# Mutations in an antibody Fv directed at CsgE

The target was the curli production assembly/transport component CsgE from Cytophagales.

Target sequence (residues cited without a prefix): MGQKLARYFKRSFEDYEVWVKVEEAQWAGTELIVHPDGLVERTELTFDEEIYEDLAEDAFEEASALAFQLLEAKSVPAREE

Starting Fv (heavy chain, HC, and light chain, LC, each numbered sequentially): VH: QVQLQESGPGLVKPSETLSLTCTVSGFSISGQLWHWVRQAPGKGLEWLGVILVPDVTNYNTPFTSRLTISVDTSKNQFSLKLSSVTAADTAVYYCAREEDDALDHWGQGTLVTVSS VL: EIVLTQSPDFQSVTPKEKVTITCRASQSVGKFLHWYQQKPDQSPKLLIKHISESMSGIPSRFSGSGSGTDFTLTINSLEAEDAATYYCQQNSGTLITFGQGTKLEIK

In silico complex, binder last:
Amino acid sequence: MGQKLARYFKRSFEDYEVWVKVEEAQWAGTELIVHPDGLVERTELTFDEEIYEDLAEDAFEEASALAFQLLEAKSVPAREE
Amino acid sequence: QVQLQESGPGLVKPSETLSLTCTVSGFSISGQLWHWVRQAPGKGLEWLGVILVPDVTNYNTPFTSRLTISVDTSKNQFSLKLSSVTAADTAVYYCAREEDDALDHWGQGTLVTVSS
Amino acid sequence: EIVLTQSPDFQSVTPKEKVTITCRASQSVGKFLHWYQQKPDQSPKLLIKHISESMSGIPSRFSGSGSGTDFTLTINSLEAEDAATYYCQQNSGTLITFGQGTKLEIK
């Protein structure tokens, strides 16, 4: 019941990583930006079912739930703009 | 070239705290996941927990009240403390690095015996 | 907790024969299934990650396959140095678990 409906993805860029959690119940999303200095910034998002195609098109790969949980616990909210 | 080395007392008395340190060389411990795994004599592998530097942890359910994993980044080390030990905690203790979802480097292991 | 059940627990095997070790998960683990080899008195060694991705330096006789809840480690032509205990491991959820191990001995 619980975590089976969440999926996690990541992609490494030259100087940072992006991690994404997708919760299908309400298409809730969480984005983490992992910086080289250890800062992790969190943004809450809303997706739709196209998110999986978008992530695949952008070369994201499936990622660990445990790793995401640890990164999220370390994160701070991203600055709004 | 990444190397992990466990160190600490090999004998611990019942009810006391087991304390081990993993020294990492050839790689910075920042930004990676670092695990403790143990193996009782003649038994299988048992995951204890993980730390993301500097202090975000997750512990296996049986150990949540007794286990502390911590880091000293200045020494490139992470440590395990297991309180209130009994004979059931006698095991070889391994530290390990997680890279790309799997434990790709392991220490040599150190036997800790819990005995009067 | 996701339980991994390996089969067989133990197998005595003749060199050059094919060996198959299975790992069954109590629920789907996706690609988060990995295999380790542990020789007597040694640390575990990662053989295969993500079901079928062989680590650098691992002999080609080792391969992994499977999906969902059913996974297999195959040794196509067993060598004497392959005598060891083999473990599967999952990290699909937030807790890591290992299979109970499969011990291979040479006849």

All structures and binding outcomes described here were computed, not measured.

1. The first mutant was LC Phe32Leu + LC Thr94Asp. The phenylalanine had rested against target Glu62, Ala63 and Ser64, and the threonine against Leu66 and Gln69. Predicted binding was essentially unchanged, and the starting Fv remained the working design. LC Leu32 reached only Ala63, while LC Asp94 hydrogen-bonded to Gln69. Polar contacts were both gained and lost elsewhere, and may have balanced out.

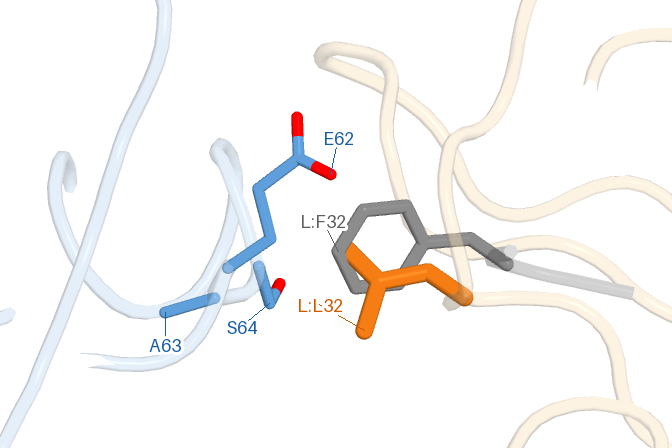
LC Phe32Leu beside target Glu62, Ala63 and Ser64, with the old side chain gray, the new one orange and target residues blue. In every panel, a dashed line is a polar contact in that particular model; the text counts only contacts that most of the models share.

2. HC Leu33Pro + HC Leu52Asn replaced two leucines that together had covered Ala67, Leu70, Leu71 and Lys74. The predicted effect was strongly negative. No reliable bound structure emerged, but stripping nonpolar cover from this target helix was a plausible cause, and proline may also have distorted CDR-H1.

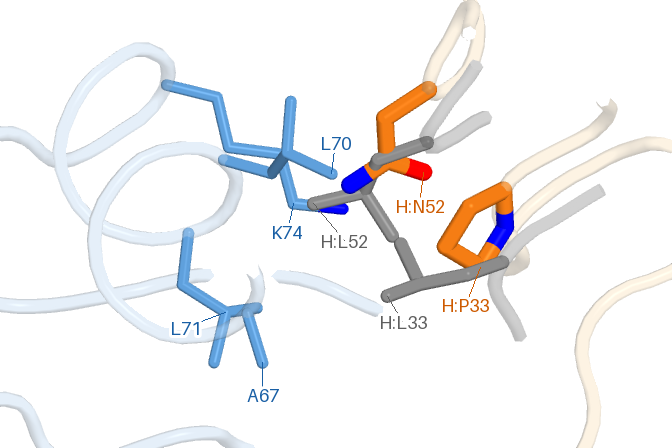
HC Leu33Pro + HC Leu52Asn with target Ala67, Leu70, Leu71 and Lys74.

3. In HC Gly31Asn + HC Leu33Phe, the glycine had lacked a stable contact, while the leucine had touched Ala67 and Leu70. The mutant was more likely to bind, by the model, and became the working design. HC Asn31 lay against Gly38 and hydrogen-bonded to Lys74 and the Asp37 backbone, and the larger HC Phe33 additionally reached Leu71. The polar anchoring, the wider hydrophobic cover or both could have helped.

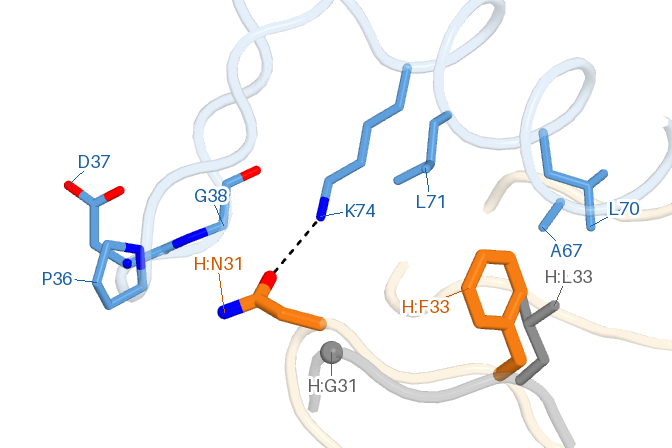
HC Gly31Asn + HC Leu33Phe with target Asp37, Gly38, Leu71 and Lys74.

4. HC Gln32Gly + HC Trp34Thr + HC Val53Thr + LC Ile96Leu changed two residues without lasting contacts, a valine whose backbone bonded to Lys74, and an isoleucine touching Leu66. The predicted effect was neutral, and the mutant was set aside. HC Thr53 kept the backbone bond, whereas LC Leu96 only grazed Leu66. Hydrogen bonds gained to Pro36 and Ser64 perhaps offset this and the lost bond between HC Asn31 and Lys74.

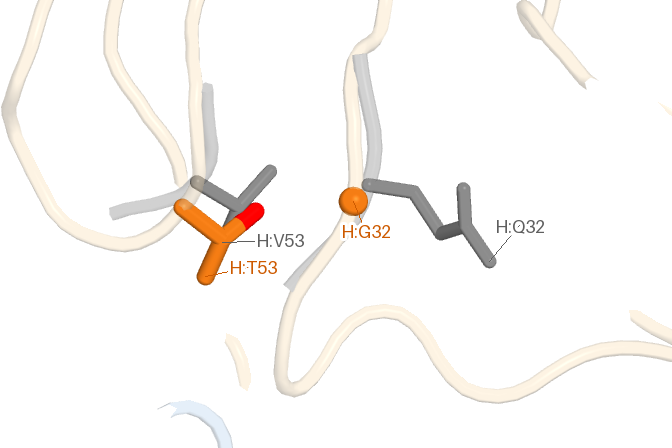
HC Val53Thr + HC Gln32Gly, with no target residue near enough to draw.

5. Before HC Val53Asp + LC Gln27Thr + LC Phe32Ser + LC Ile96Met, these positions had respectively bonded to Lys74, brushed Met1, covered Glu62 to Ser64 and touched Leu66. The mutant was about as likely to bind, by the model, and was not retained. HC Asp53 formed a salt bridge with Lys74, and the CDR-L3 backbone gained bonds to Ser64, Ala65 and Leu66. These possibly compensated for the packing lost at LC Ser32 and LC Met96.

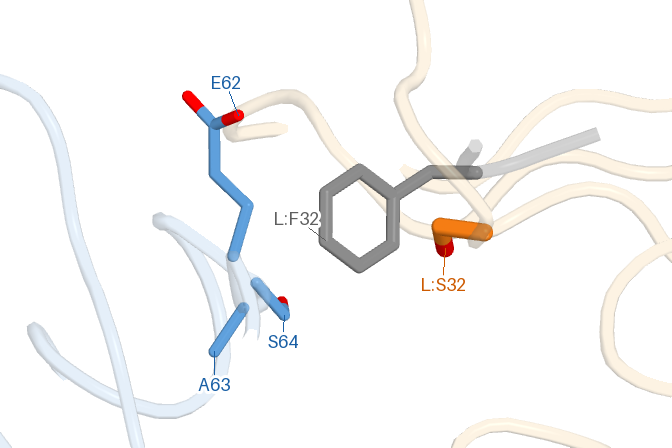
LC Phe32Ser with target Glu62, Ala63 and Ser64.

6. HC Asn58Thr + LC Phe32Leu altered an asparagine lying against Leu66 and the ring covering Glu62 to Ser64. The predicted effect was positive, and both mutations were carried forward. HC Thr58 still met Leu66, and LC Leu32 met Ala63 and Ser64. LC Lys31 released Glu62, but HC Asp101 gained a salt bridge with Lys10, and the CDR-L3 backbone bonded to Ser64 and Ala65. The smaller leucine may have let the loops settle closer, although it had brought no net gain in mutant 1.

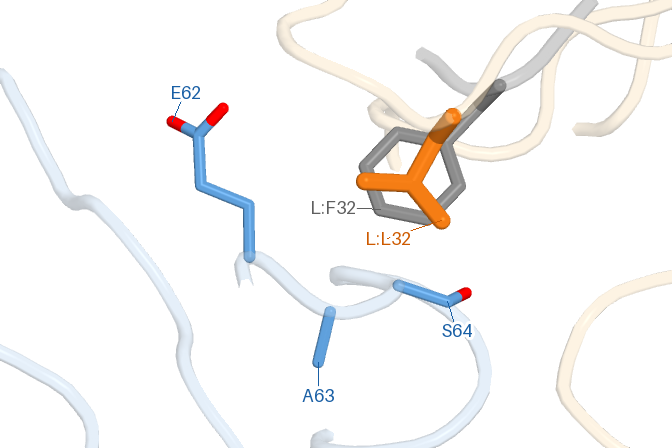
LC Phe32Leu with target Glu62, Ala63 and Ser64.

7. LC Thr94Asp + LC Leu95Gln replaced a threonine touching Gln69 and a leucine with no regular partner. Predicted binding stayed level, so the working design stood. LC Asp94 hydrogen-bonded to Gln69 and LC Gln95 skimmed Leu66, suggesting an even trade of packing for a polar contact.

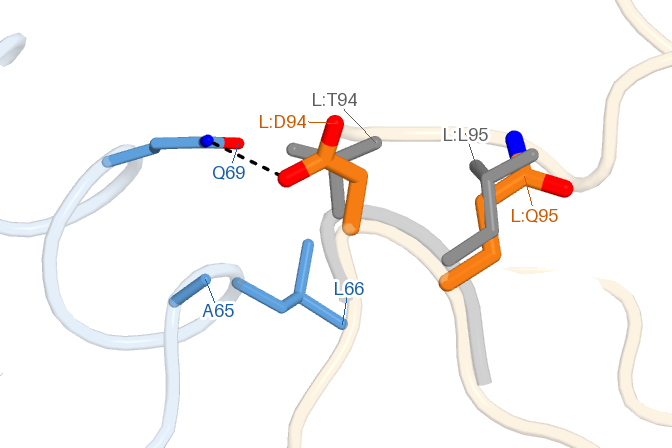
LC Thr94Asp + LC Leu95Gln with target Ala65, Leu66 and Gln69.

8. HC Asn31Asp + HC Leu52Tyr + LC Leu32Phe + LC Gly93Asn involved both chains. The HC residues had engaged Asp37, Gly38, Leu70, Leu71 and Lys74, and the LC residues Ala63, Ser64 and the Leu66 backbone. By the model, the mutant was far less likely to bind. Without a dependable structure the cause remained uncertain, though repulsion between HC Asp31 and target Asp37, or crowding by the tyrosine, was conceivable.

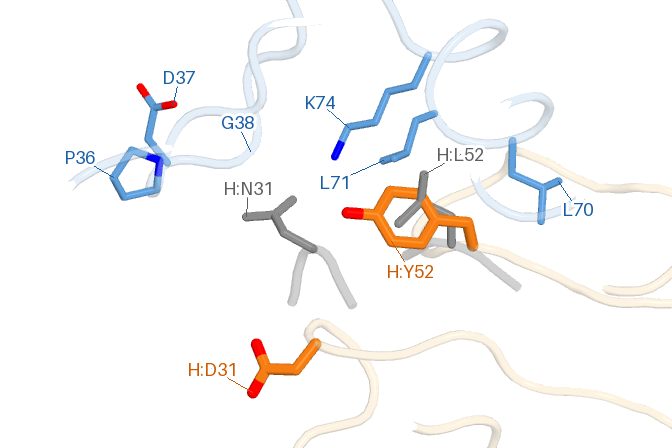
HC Asn31Asp + HC Leu52Tyr with target Asp37, Leu70, Leu71 and Lys74.

9. HC Asn31Gln + HC Leu52Tyr again changed the asparagine bridging Asp37 and Lys74 and the leucine on Leu70, Leu71 and Lys74. A large negative effect was predicted. HC Gln31 made only glancing contact with the Pro36 to Gly38 loop. HC Tyr52 kept the leucine's partners, but HC Val53 and HC Val56 lost their hold on Lys74. Either larger side chain may have disturbed a close fit around that lysine.

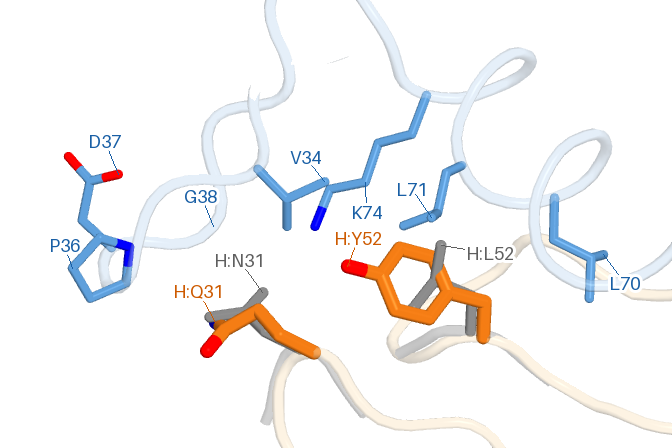
HC Asn31Gln + HC Leu52Tyr with target Pro36 to Gly38, Leu70, Leu71 and Lys74.

10. HC Asn31Gly + HC Phe33Leu + HC Thr57Ala + HC Ala102Ser reverted the residues that had added contacts with Asp37, Gly38, Leu71 and Lys74, and changed two with little or no contact. The predicted effect was negative. Those added contacts disappeared, supporting the value of the pair from mutant 3 without separating its members.

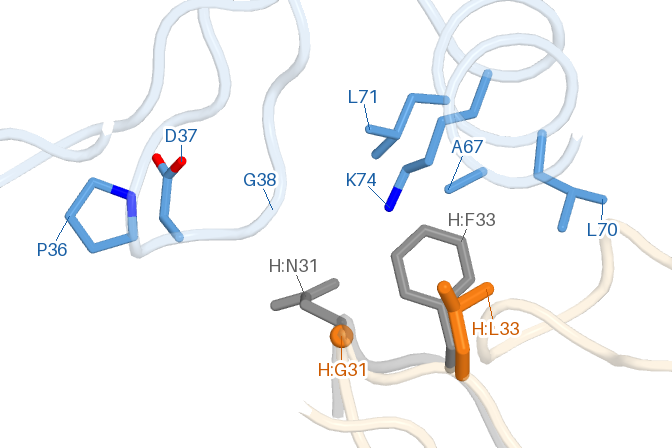
HC Asn31Gly + HC Phe33Leu with target Asp37, Gly38, Leu71 and Lys74.

11. In HC Phe33Gln + HC Asp100Gly + LC Asn91Phe + LC Ser92Gly, the old residues had supplied packing on Ala67, Leu70 and Leu71, a salt bridge to Lys10, and backbone bonds to Ser64 and Ala65. The model rated this mutant less likely to bind. LC Phe91 leaned on Ser64, but HC Gln33 scarcely reached Leu70, and the salt bridge and both bonds vanished. Several of these losses probably contributed.

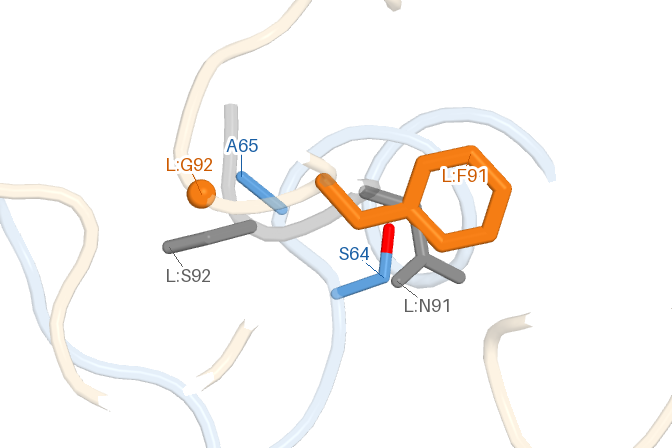
LC Asn91Phe + LC Ser92Gly with target Ser64 and Ala65.

12. HC Asn31Tyr + HC Asp101Glu + LC Gly93Ile + LC Ile96Tyr altered the link to Asp37 and Lys74, a salt bridge to Lys10, and two contacts with Leu66. The effect on predicted binding was negative. HC Glu101 preserved the salt bridge and LC Tyr96 still touched Leu66, but HC Tyr31 merely rested on Pro36, and LC Ile93 lost the backbone bond to Leu66. The missing hydrogen bonds offered a likely explanation.

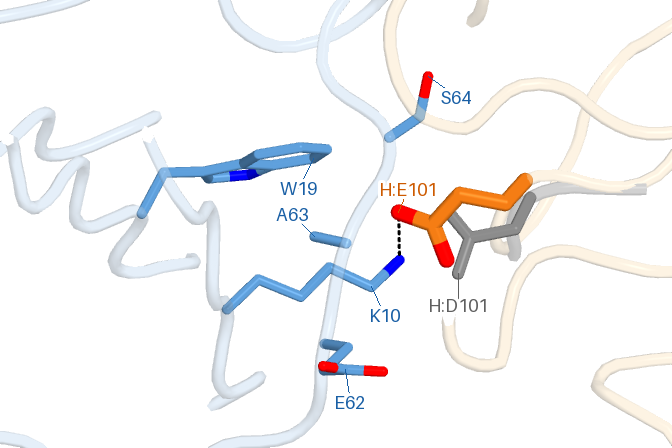
HC Asp101Glu with target Lys10, Trp19, Ala63 and Ser64.

13. HC Leu52Gln + LC Asn91His replaced the leucine on Leu70, Leu71 and Lys74 and an asparagine whose backbone bonded to Ser64. Binding became much less likely, by the model. LC His91 added contacts with Ser64 and Leu66, but HC Gln52 kept only Lys74, which HC Val53 and HC Val56 no longer held. A polar side chain was probably a poor partner for the two target leucines.

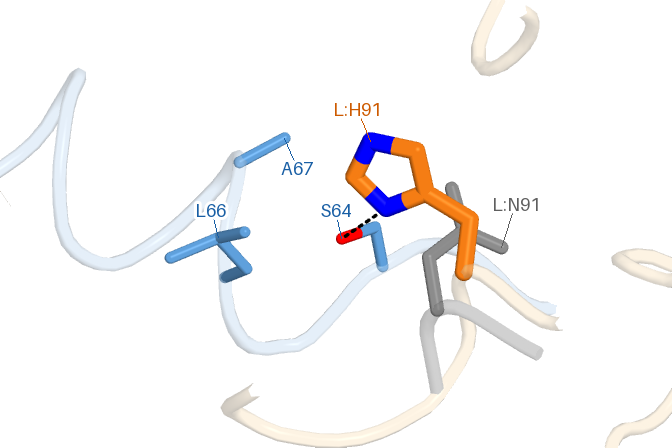
LC Asn91His with target Ser64, Leu66 and Ala67.

14. In HC Val56Asp + LC Ser92Thr + LC Gly93Tyr + LC Ile96Phe, the valine had touched Leu70, Ala73 and Lys74, and the LC residues had held Ala65 and Leu66. The predicted effect was sharply negative, and the Fv could not be placed with confidence. A charge beside Leu70, or added bulk in CDR-L3, might have been responsible.

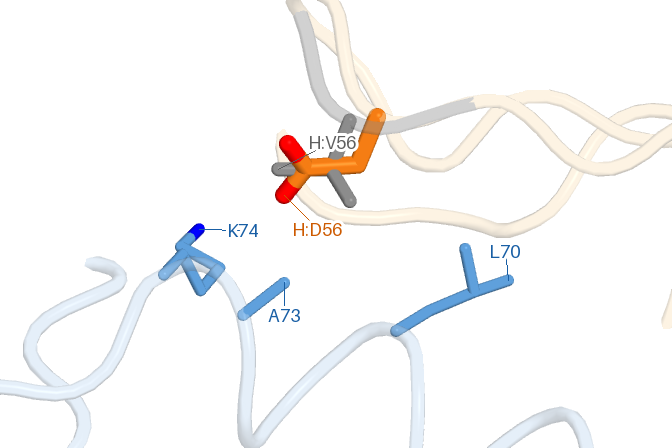
HC Val56Asp with target Leu70, Ala73 and Lys74.

15. Next came HC Val53Thr + HC Asp104Glu + LC Asn91Asp + LC Thr94Asp. The valine and asparagine had bonded through their backbones to Lys74 and Ser64, the threonine had touched Gln69, and the aspartate had no stable partner. With a positive predicted effect, this became the working design. HC Thr53 kept its bond, LC Asp94 bonded to Gln69, and HC Asp101 to the Ser64 backbone. LC Asp91 made a backbone bond with Ala65, while those of LC Ser92 and LC Gly93 were lost. This rearranged network may have fitted better, but no single mutation could be credited.

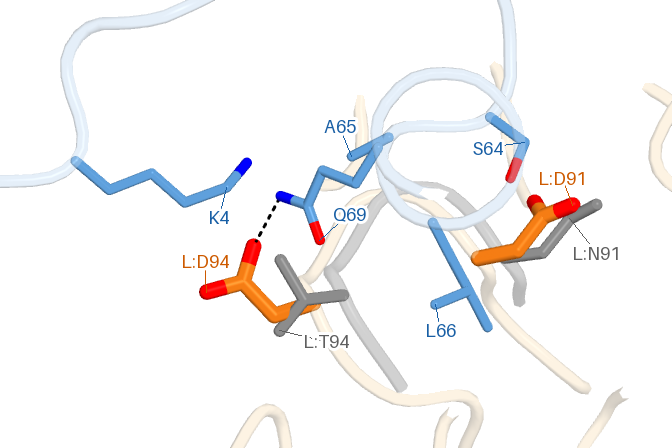
LC Asn91Asp + LC Thr94Asp with target Lys4, Ser64, Ala65 and Gln69.

16. HC Thr58Val + LC Asp91Arg changed the threonine on Leu66 and the aspartate at Ser64 and Ala65. The model found the mutant far less likely to bind. HC Val58 added Leu70, and LC Arg91 engaged Ser64 and Leu66 but lost the Ala65 bond. HC Asp101 lost its bond to Ser64, and LC Ile96 its contact with Leu66. The long, cationic arginine may have displaced its neighbors.

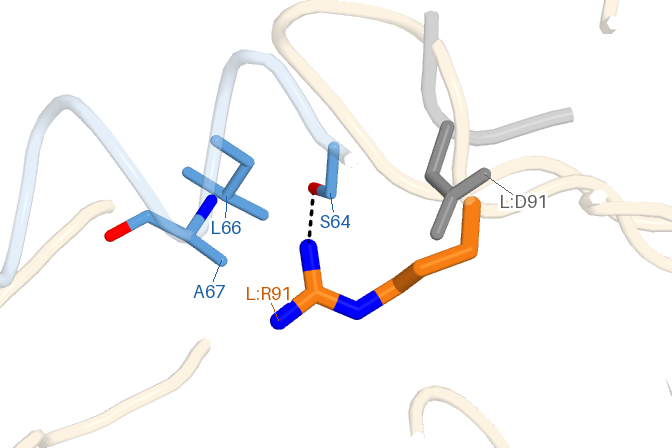
LC Asp91Arg with target Ser64, Leu66 and Ala67.

17. HC Val56Phe + LC Gly93Trp replaced a valine on Leu70 and Lys74 and a glycine that by now only brushed Ala65 and Leu66. No clear change was predicted, and the working design was kept. HC Phe56 exchanged Leu70 for Ala73, and LC Trp93 reached Gln3 and Lys4. Loss of the bond between LC Asp94 and Gln69 perhaps canceled any benefit.

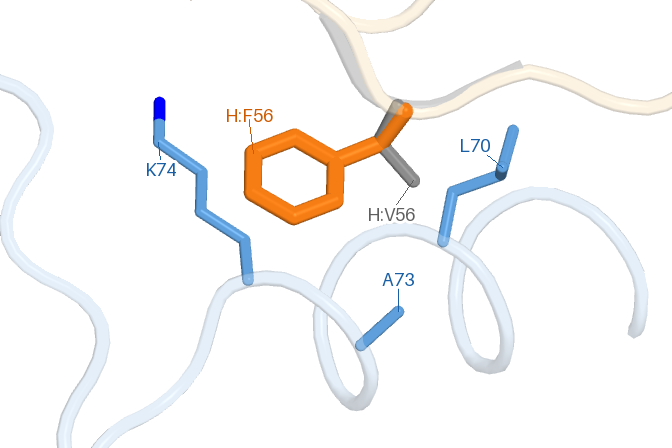
HC Val56Phe with target Leu70, Ala73 and Lys74.

18. In HC Thr53Tyr + LC Leu32Phe, the threonine's backbone had bonded to Lys74 and the leucine had covered Glu62 to Ser64. The predicted effect was negative. Both new residues kept those contacts, but HC Asp101 lost its Lys10 salt bridge and Ser64 bond. Since that bridge had appeared with LC Leu32 in mutants 1 and 6, the phenylalanine plausibly hindered CDR-H3.

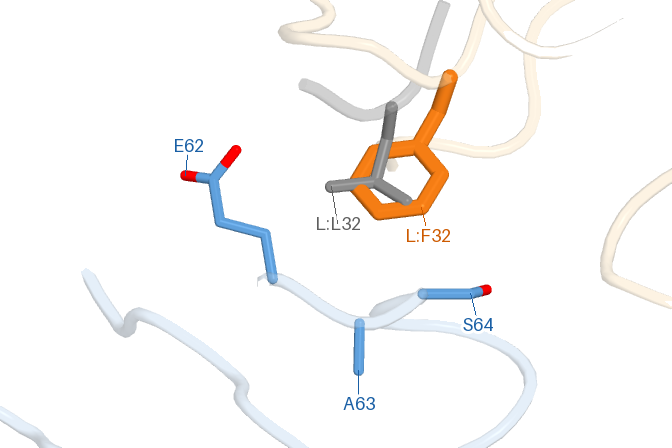
LC Leu32Phe with target Glu62, Ala63 and Ser64.

Mutant 15 was the best design overall, with a confidently modeled interface and a much higher predicted likelihood of binding than the starting Fv. It carried HC Gly31Asn + HC Leu33Phe + HC Val53Thr + HC Asn58Thr + HC Asp104Glu + LC Phe32Leu + LC Asn91Asp + LC Thr94Asp.

Final sequence: VH: QVQLQESGPGLVKPSETLSLTCTVSGFSISNQFWHWVRQAPGKGLEWLGVILTPDVTTYNTPFTSRLTISVDTSKNQFSLKLSSVTAADTAVYYCAREEDDALEHWGQGTLVTVSS VL: EIVLTQSPDFQSVTPKEKVTITCRASQSVGKLLHWYQQKPDQSPKLLIKHISESMSGIPSRFSGSGSGTDFTLTINSLEAEDAATYYCQQDSGDLITFGQGTKLEIK

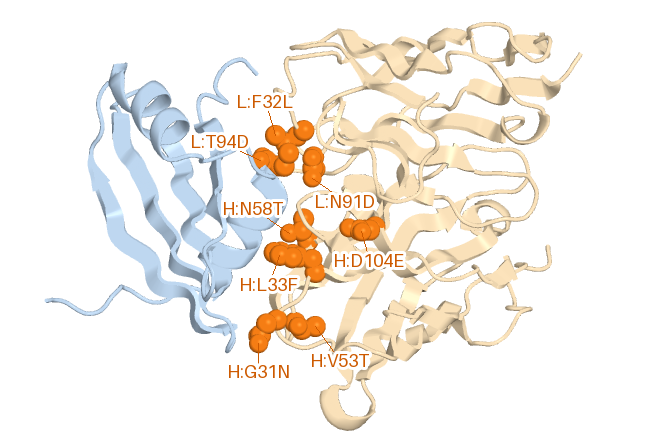
The final complex, with the target pale blue, the binder pale orange and side chains that differ from the start as orange spheres.

The predictions favored nonpolar cover for the target helix bearing Leu66, Leu70 and Leu71, provided by HC Phe33 and HC Leu52 together with HC Trp47, HC Val50, HC Val56, HC Thr58 and LC Ile96. Around this core they favored a short amide at HC 31 linking Asp37 and Lys74, and acidic residues at HC 100 and HC 101 facing Lys10. Leucine at LC 32 and aspartate at LC 91 suited the stretch from Glu62 to Ala65, while HC 53 and LC 94 each accepted more than one small side chain.

The predictions disfavored polar or bulky replacements for HC Leu52, other residues tried in place of HC Asn31, proline or glutamine at HC 33, aspartate at HC 56 and large side chains at LC 91, although each was tested only alongside other mutations. New contacts at a mutated position were of little predicted use when neighboring residues lost theirs.